# Substitutions in a minibinder against a Sel1 repeat family protein

The target is a Sel1 repeat family protein from Gnathostomata.

Target sequence: MIAPNFHFHVVHMYAHLGYPNAQHIVGQRYLKGAGVEKNEEKAMQWFRQAAEKGHPHSSFNLAVGKLKNMTAMLEEGDVEKLLNVAAGQGVQEAQNLLENIRNRHLP

Starting binder sequence: LSFLSRREQVVVAFLLLMPRVLARAAEDGGGDGGEDRLREVIDRALENYDRAYQEAEAEEAAEQ

The predicted pose of the binder on its target:
Amino acid sequence: MIAPNFHFHVVHMYAHLGYPNAQHIVGQRYLKGAGVEKNEEKAMQWFRQAAEKGHPHSSFNLAVGKLKNMTAMLEEGDVEKLLNVAAGQGVQEAQNLLENIRNRHLP
Amino acid sequence: LSFLSRREQVVVAFLLLMPRVLARAAEDGGGDGGEDRLREVIDRALENYDRAYQEAEAEEAAEQ
């Protein structure tokens, strides 16, 4: 019987070796508390590592996490930059969010 | 193998797959630009592995 957190440890090893998809996956596991104790700050740290390598979904998740105050490591101006990276690589949710931000006409 | 959960089967399949991916890429790489290609293949395999694992999680949860 394989321990329930073994999947996390396998991906965690590859994340430390610098594989962007592994870094993204570890971030998601921390965000959800799946196979590891939930930790939003660690999730954002891993998303940042993957985003620095151009990982589109990690860039999106990092931007959203900043908007939800899950991390203090970014400035507010970084949110739109991260969304532009993700949208430029085809992440539809990032395109939708950018449009909402740019089209926000409250009054 | 019949006593392994769906998730455990996915983990075992990935652990068996990865050495073959590495051996094939090392054989085909030729040494020059092959390192970047190898990393991309490994990274893609990690994505596919996680997707299969998540599908297995969902199937097991649906059986509860």

Every structure and binding outcome described here is a computational prediction, not a measurement.

## D43L + Y53S

In the binder's second helix, D43 hydrogen-bonds to the side chain and backbone of target N21 and touches target Y19, while Y53 lies against target H7 and R29. The mutant is predicted to bind far worse. It has no reliable pose, so lost hydrogen bonds and the missing ring are both plausible causes.

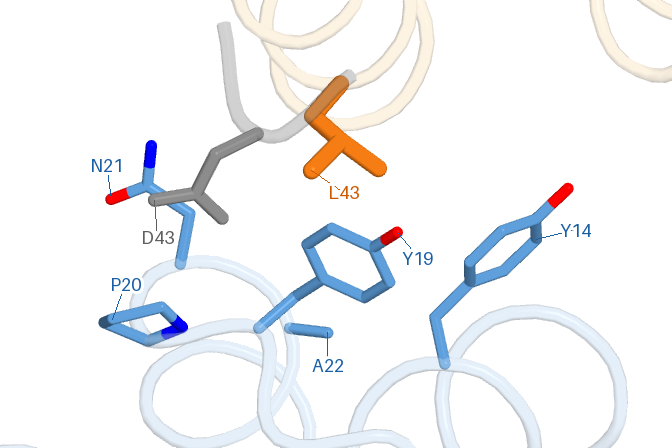
D43L laid onto the parent's pose, with the old side chain gray, the new one orange, and target residues including Y19 and N21 blue. Here and below, any dashes link polar atoms that lie close in one sampled model; the text goes by what most predictions agree on, which may be fewer bonds.

## Y53M

This substitution replaces only the binder ring that rests on target H7 and R29. It is predicted to be severely damaging. No convincing complex forms, which suggests that a flexible hydrophobic chain cannot stand in for a flat aromatic surface here.

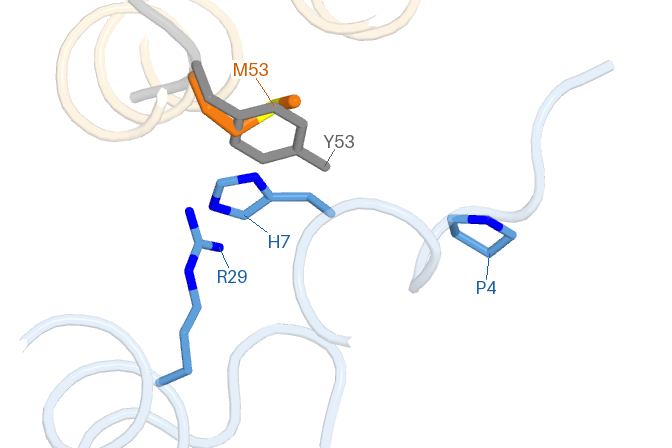
Y53M beside target P4, H7 and R29.

## V12L + R39D + Y49F

Binder V12 only grazes target I2. R39 hydrogen-bonds to the target backbone at L17 and G18 and touches target Y19, and Y49 contacts target H7 and V11, hydrogen-bonding to the histidine. Predicted binding is much worse. The pose is uncertain; aspartate's inability to donate arginine's hydrogen bonds may matter, but the three effects cannot be separated.

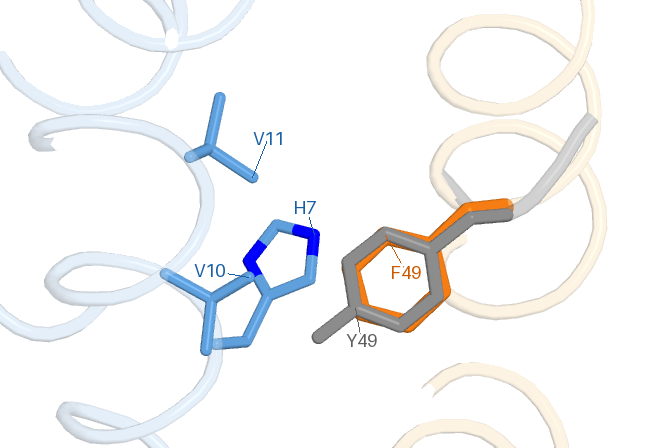
Y49F with target H7, V10 and V11.

## L22V + Y53F

L22, in the binder's first helix, has no consistent target contact, whereas Y53 meets target H7 and R29. The mutant is predicted to bind better and becomes the parent sequence. F53 keeps both partners, so the hydroxyl seems dispensable, while binder V11 loses touch with target I2. These contacts do not explain the gain, and neither substitution can take sole credit.

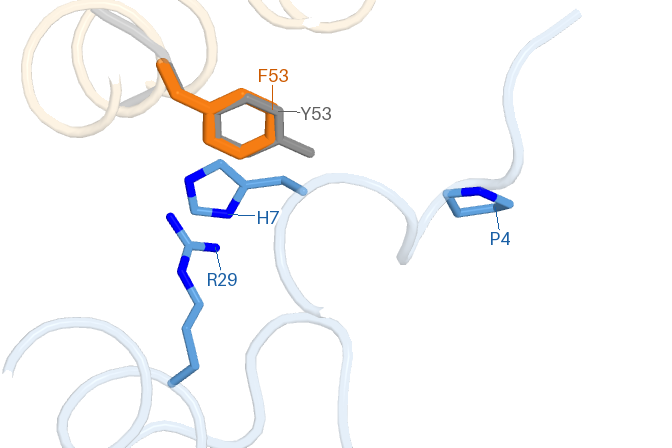
Y53F beside target P4, H7 and R29.

## Y49M

In the parent sequence, Y49 on the second helix rests against target H7 and V11. Methionine is predicted to be advantageous and is carried forward. M49 touches only target H7, but binder L4 now reaches target I2, and binder V11 gains target H7 and V10. The slimmer side chain may let the first helix settle more closely onto the target.

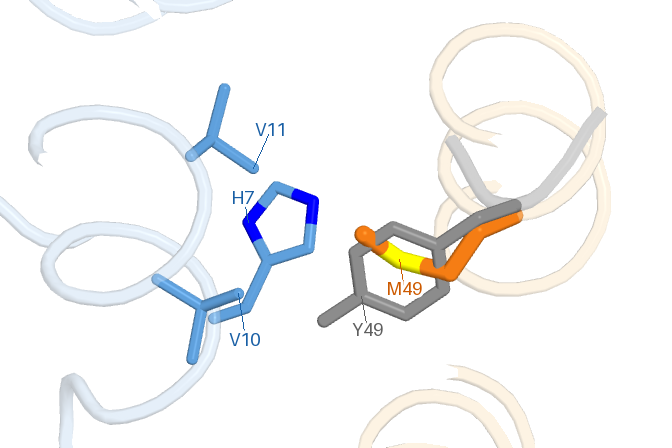
Y49M with target H7, V10 and V11.

## S5T + R7S

Binder S5 sits in the N-terminal loop and R7 in the first helix, neither in steady contact with the target. The pair is predicted to be tolerated, with no gain, and is not kept. The new residues make no lasting contacts either, which fits the neutral result.

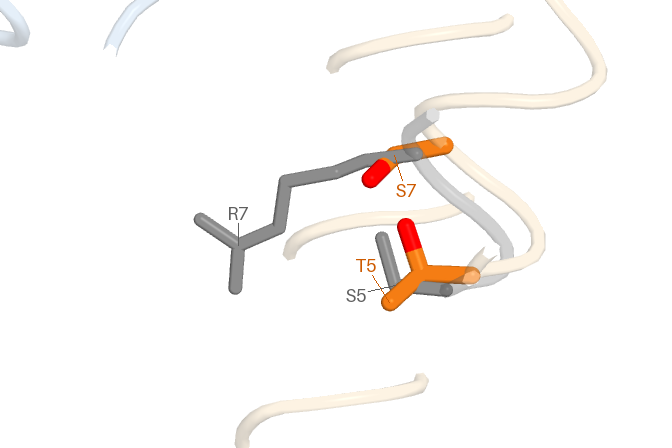
S5T + R7S, with no target residue near enough to draw.

## L15R + D43T + F53Y

Binder L15 covers target F6 and V10, D43 hydrogen-bonds to target N21, and F53 lies on target H7 and R29. This mutant is predicted to bind far worse. It cannot be placed with confidence. A charge on a hydrophobic patch and the loss of the carboxylate at 43 are both reasonable suspects.

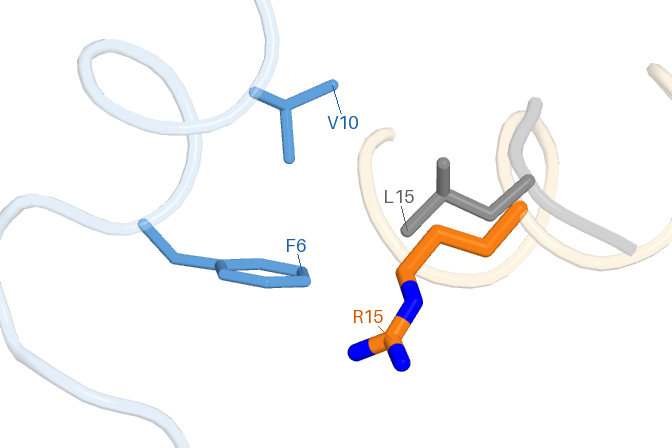
L15R laid onto the parent's pose, near target F6 and V10.

## F14V

From the binder's first helix, F14 presses against target V10 and Y14. The substitution is predicted to be highly damaging. No dependable pose remains. Valine is probably too short to cover the same surface, and its β-branching is also less favorable in a helix.

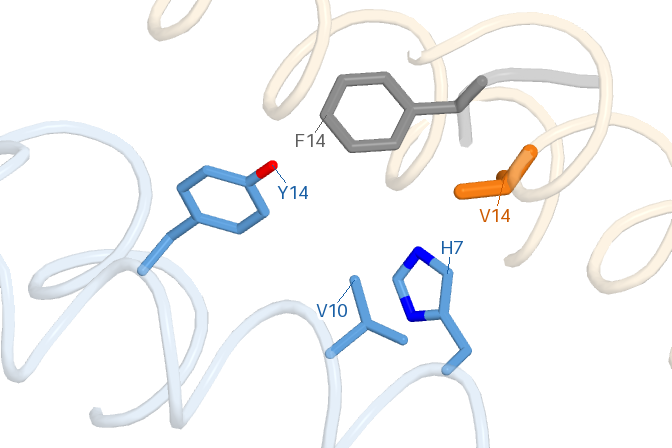
F14V with target H7, V10 and Y14.

## D43E

Binder D43, which touches target Y19 and hydrogen-bonds to target N21, grows by one methylene and keeps its charge. The mutant is predicted to bind much worse.

E43 preserves those contacts and adds target P20, and binder L46 gains target A22. However, binder R39 loses its hydrogen bond to the target L17 backbone, D50 loses its bond to target H7, and E47 leaves target N21. Accommodating the longer acid apparently disturbs contacts along the helix.

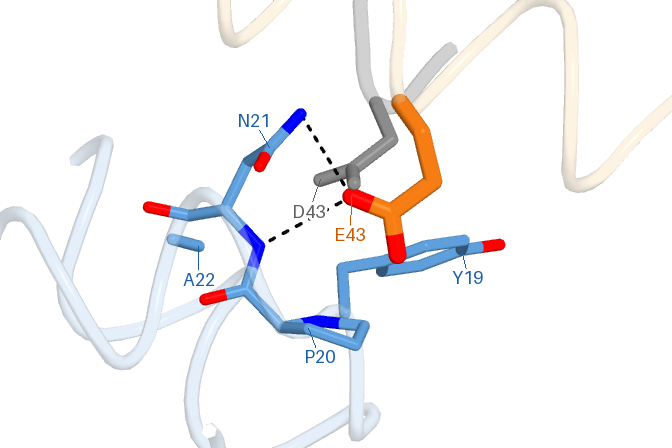
D43E among target Y19, P20, N21 and A22.

## E40A + E47L + D50E

On the binder's second helix, E40 has no regular partner and E47 touches target N21. D50 hydrogen-bonds to target H7, rests on target I25 and forms a salt bridge with target R29. The combination is predicted to be advantageous and becomes the parent sequence.

A40 stays clear of the target, and L47 and E50 keep the same partners, so the contacts offer no clear explanation. Better helix propensity or reduced negative charge could contribute.

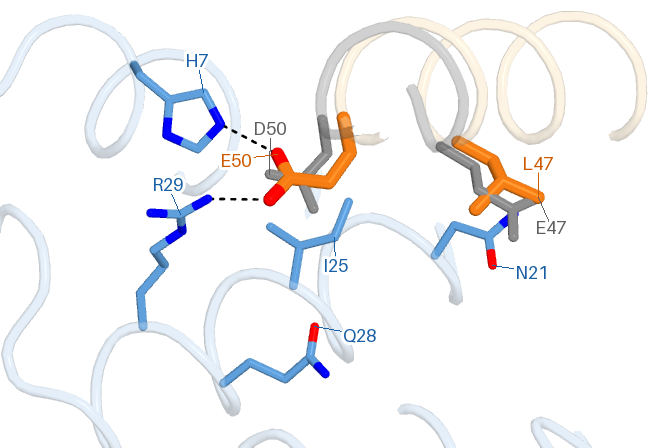
E47L + D50E with target H7, N21, I25 and R29.

## F3G

F3 lies in the binder's N-terminal loop and has no persistent target contact. The mutant is predicted to bind worse. G3 has none either, so direct contacts do not account for the loss. Glycine might loosen the segment that presents binder L4 to target I2.

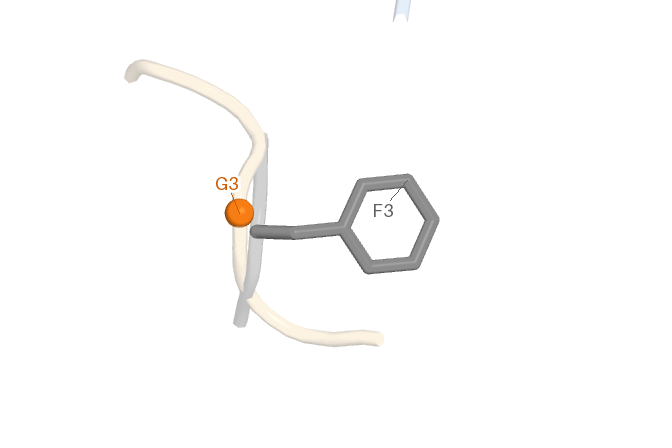
F3G, with no target residue close enough to show.

## L15V + E50S + F53S

Binder L15 contacts target F6 and V10, E50 engages target H7, I25 and R29, and F53 now leans on target H7 alone. Shortening all three is predicted to be severely damaging. The mutant has no trustworthy pose, probably because it gives up hydrophobic surface, a salt bridge and an aromatic ring at once.

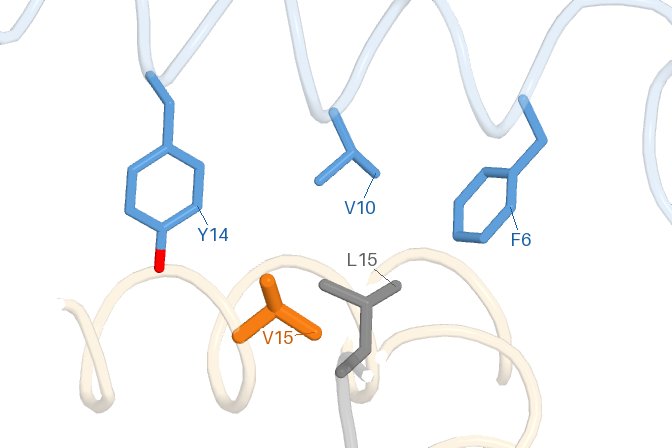
L15V near target F6, V10 and Y14.

## L17F + L46F

Binder L17 makes no steady target contact, while L46 nestles against target Y14 and Y19. Predicted binding falls sharply. F17 remains off the interface, and F46 keeps both tyrosines and adds target A22, so lost contacts are not the explanation. The ring at 46 may crowd the site, or F17 may disturb the binder's own packing.

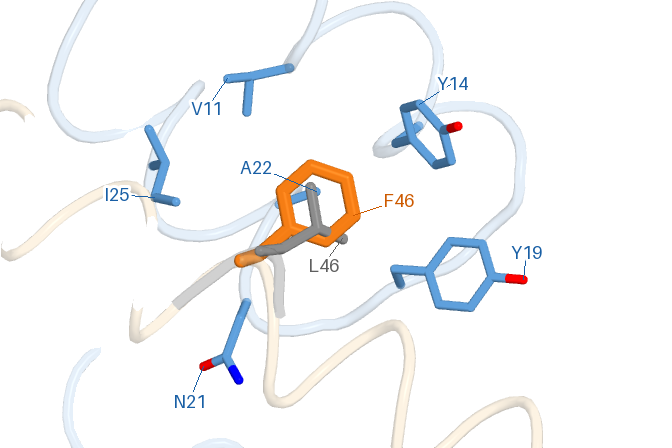
L46F among target residues including Y14, Y19 and A22.

## E50D + E57Q

Both binder glutamates form salt bridges with target R29, and E50 also hydrogen-bonds to target H7 and touches target I25. The mutant is predicted to bind worse. D50 keeps its contacts with target I25 and R29 but loses the hydrogen bond, and the neutral Q57 disengages. Either loss could be responsible.

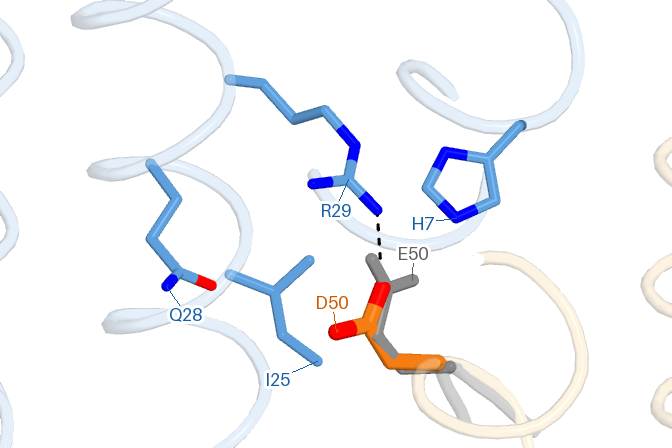
E50D with target H7, I25, Q28 and R29.

## R39D + I42E + E50D

Binder R39 hydrogen-bonds to the target L17 backbone and touches target Y19, I42 sits against target Y14 and Y19, and E50 meets target H7, I25 and R29. Together the substitutions are predicted to be very damaging.

D39 loses the backbone bond and scarcely reaches target Y19. E42 hydrogen-bonds to that tyrosine but gives up target Y14. Since D50 retains all three partners here, the acids at 39 and 42 seem the likelier cause.

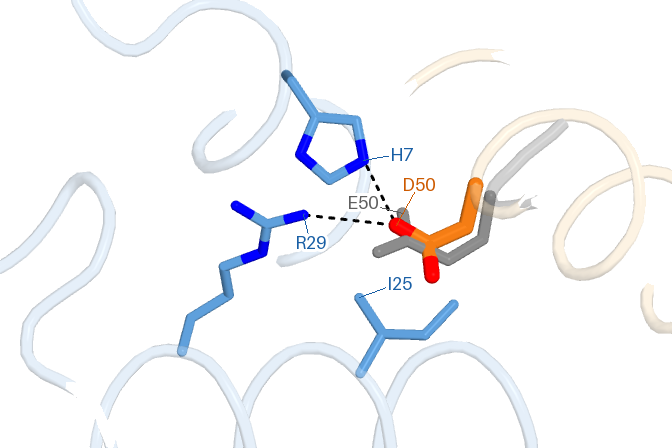
E50D beside target H7, I25 and R29.

## G33D

G33 is in the loop joining the binder's helices, without a stable target contact. Aspartate is predicted to be tolerated, and the parent sequence stays as it is. D33 also finds no partner, suggesting that this position has little bearing on the interface.

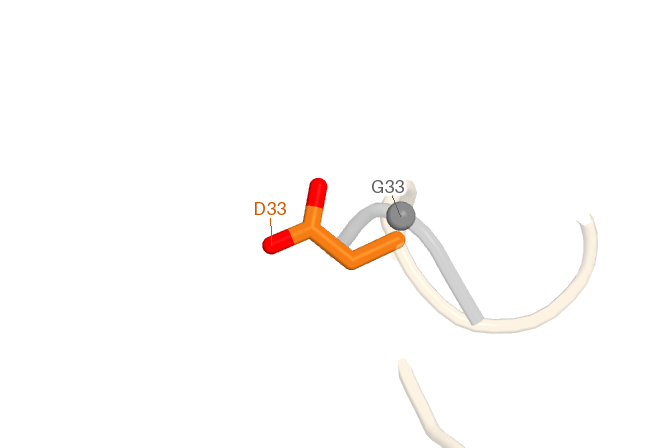
G33D, with no target residue within drawing range.

## G30D

Binder G30 belongs to the same loop and likewise has no steady target partner. Predicted binding is essentially unchanged, and the substitution is not adopted. D30 stays off the target. Binder L47 loses its contact with target N21, which hints that this contact contributes little.

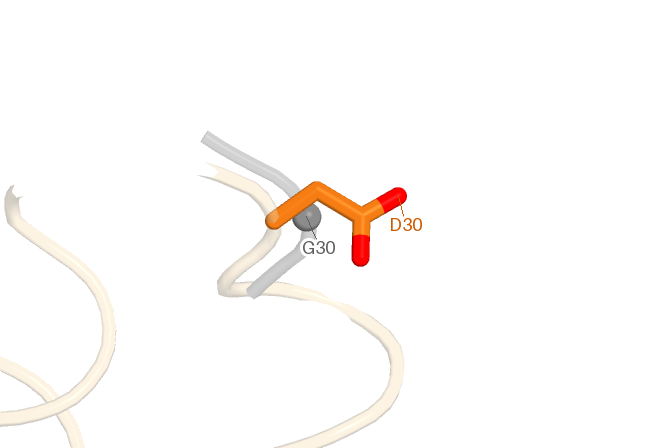
G30D, with no target residue near enough to appear.

## M49Y + F53Y

Binder M49 and F53 both touch target H7, and this mutant restores their original tyrosines. It is predicted to bind worse. Y49 hydrogen-bonds to target H7 and touches target V11, and Y53 adds target R29. Meanwhile binder L4 loses target I2, and binder V11 trades target H7 and V10 for I2. The contacts that arrived with M49 are thus undone, which may outweigh the new hydrogen bond.

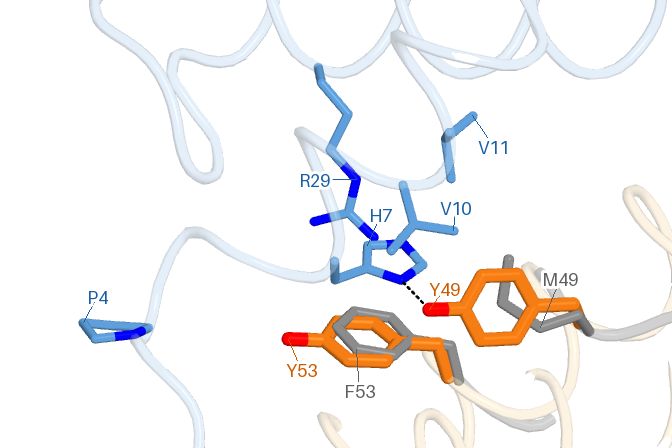
M49Y + F53Y with target H7, V10, V11 and R29.

## F53Y

Here the binder ring lying on target H7 gains a hydroxyl while M49 stays in place. The substitution is predicted to be tolerated but brings no clear benefit, and is not kept. Y53 still contacts target H7, and binder F3 gains a backbone-to-backbone hydrogen bond with target M1. This points to M49Y as the main liability in the preceding mutant, and cautions against crediting Y53F alone for the earlier gain.

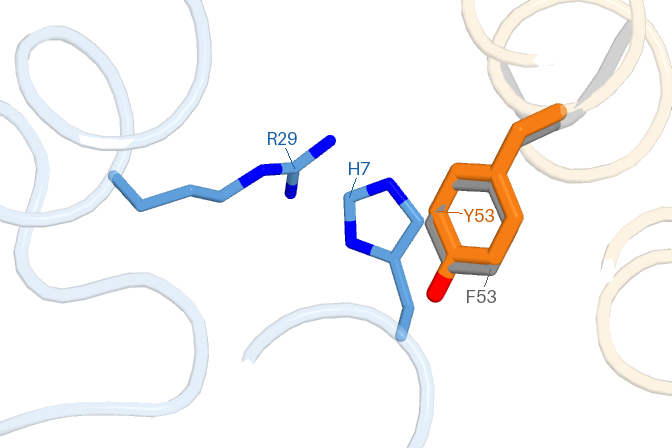
F53Y beside target H7 and R29.

## L22V + E40A + E47L + Y49M + D50E + Y53F

The best design carries these six substitutions. It has a confidently modelled interface and is predicted to bind far better than the starting binder.

Final sequence: LSFLSRREQVVVAFLLLMPRVVARAAEDGGGDGGEDRLRAVIDRALLNMERAFQEAEAEEAAEQ

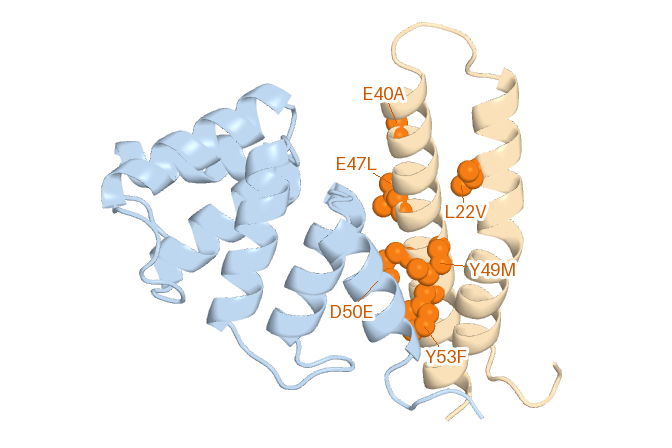
The final complex, with the target pale blue, the binder pale orange and the substituted side chains as orange spheres.

The predictions favor a hydrophobic face on the binder's first helix, with V11, F14 and L15 covering target F6, H7, V10 and Y14, while binder L4 and E8 touch target I2. Position 14 appears to need a large side chain, since valine alone is enough to lose the pose.

On the second helix, single substitutions give the firmest preferences: aspartate rather than glutamate at 43 against target N21, methionine rather than tyrosine at 49, and an aromatic ring, either phenylalanine or tyrosine, at 53 against target H7. Combined substitutions suggest, less directly, keeping arginine at 39 for the target backbone, aliphatic residues at 42 and 46 against target Y14 and Y19, and acids at 50 and 57 for target R29.

The binder's connecting loop accepts aspartate at 30 or 33, and positions 5 and 7 tolerate the polar replacements tried, but glycine at 3 is disfavored even without a direct contact. Above all, the predictions argue against removing the interface rings at 14 and 53 or lengthening D43, and more tentatively against placing charges on the hydrophobic contacts or extra bulk at 46.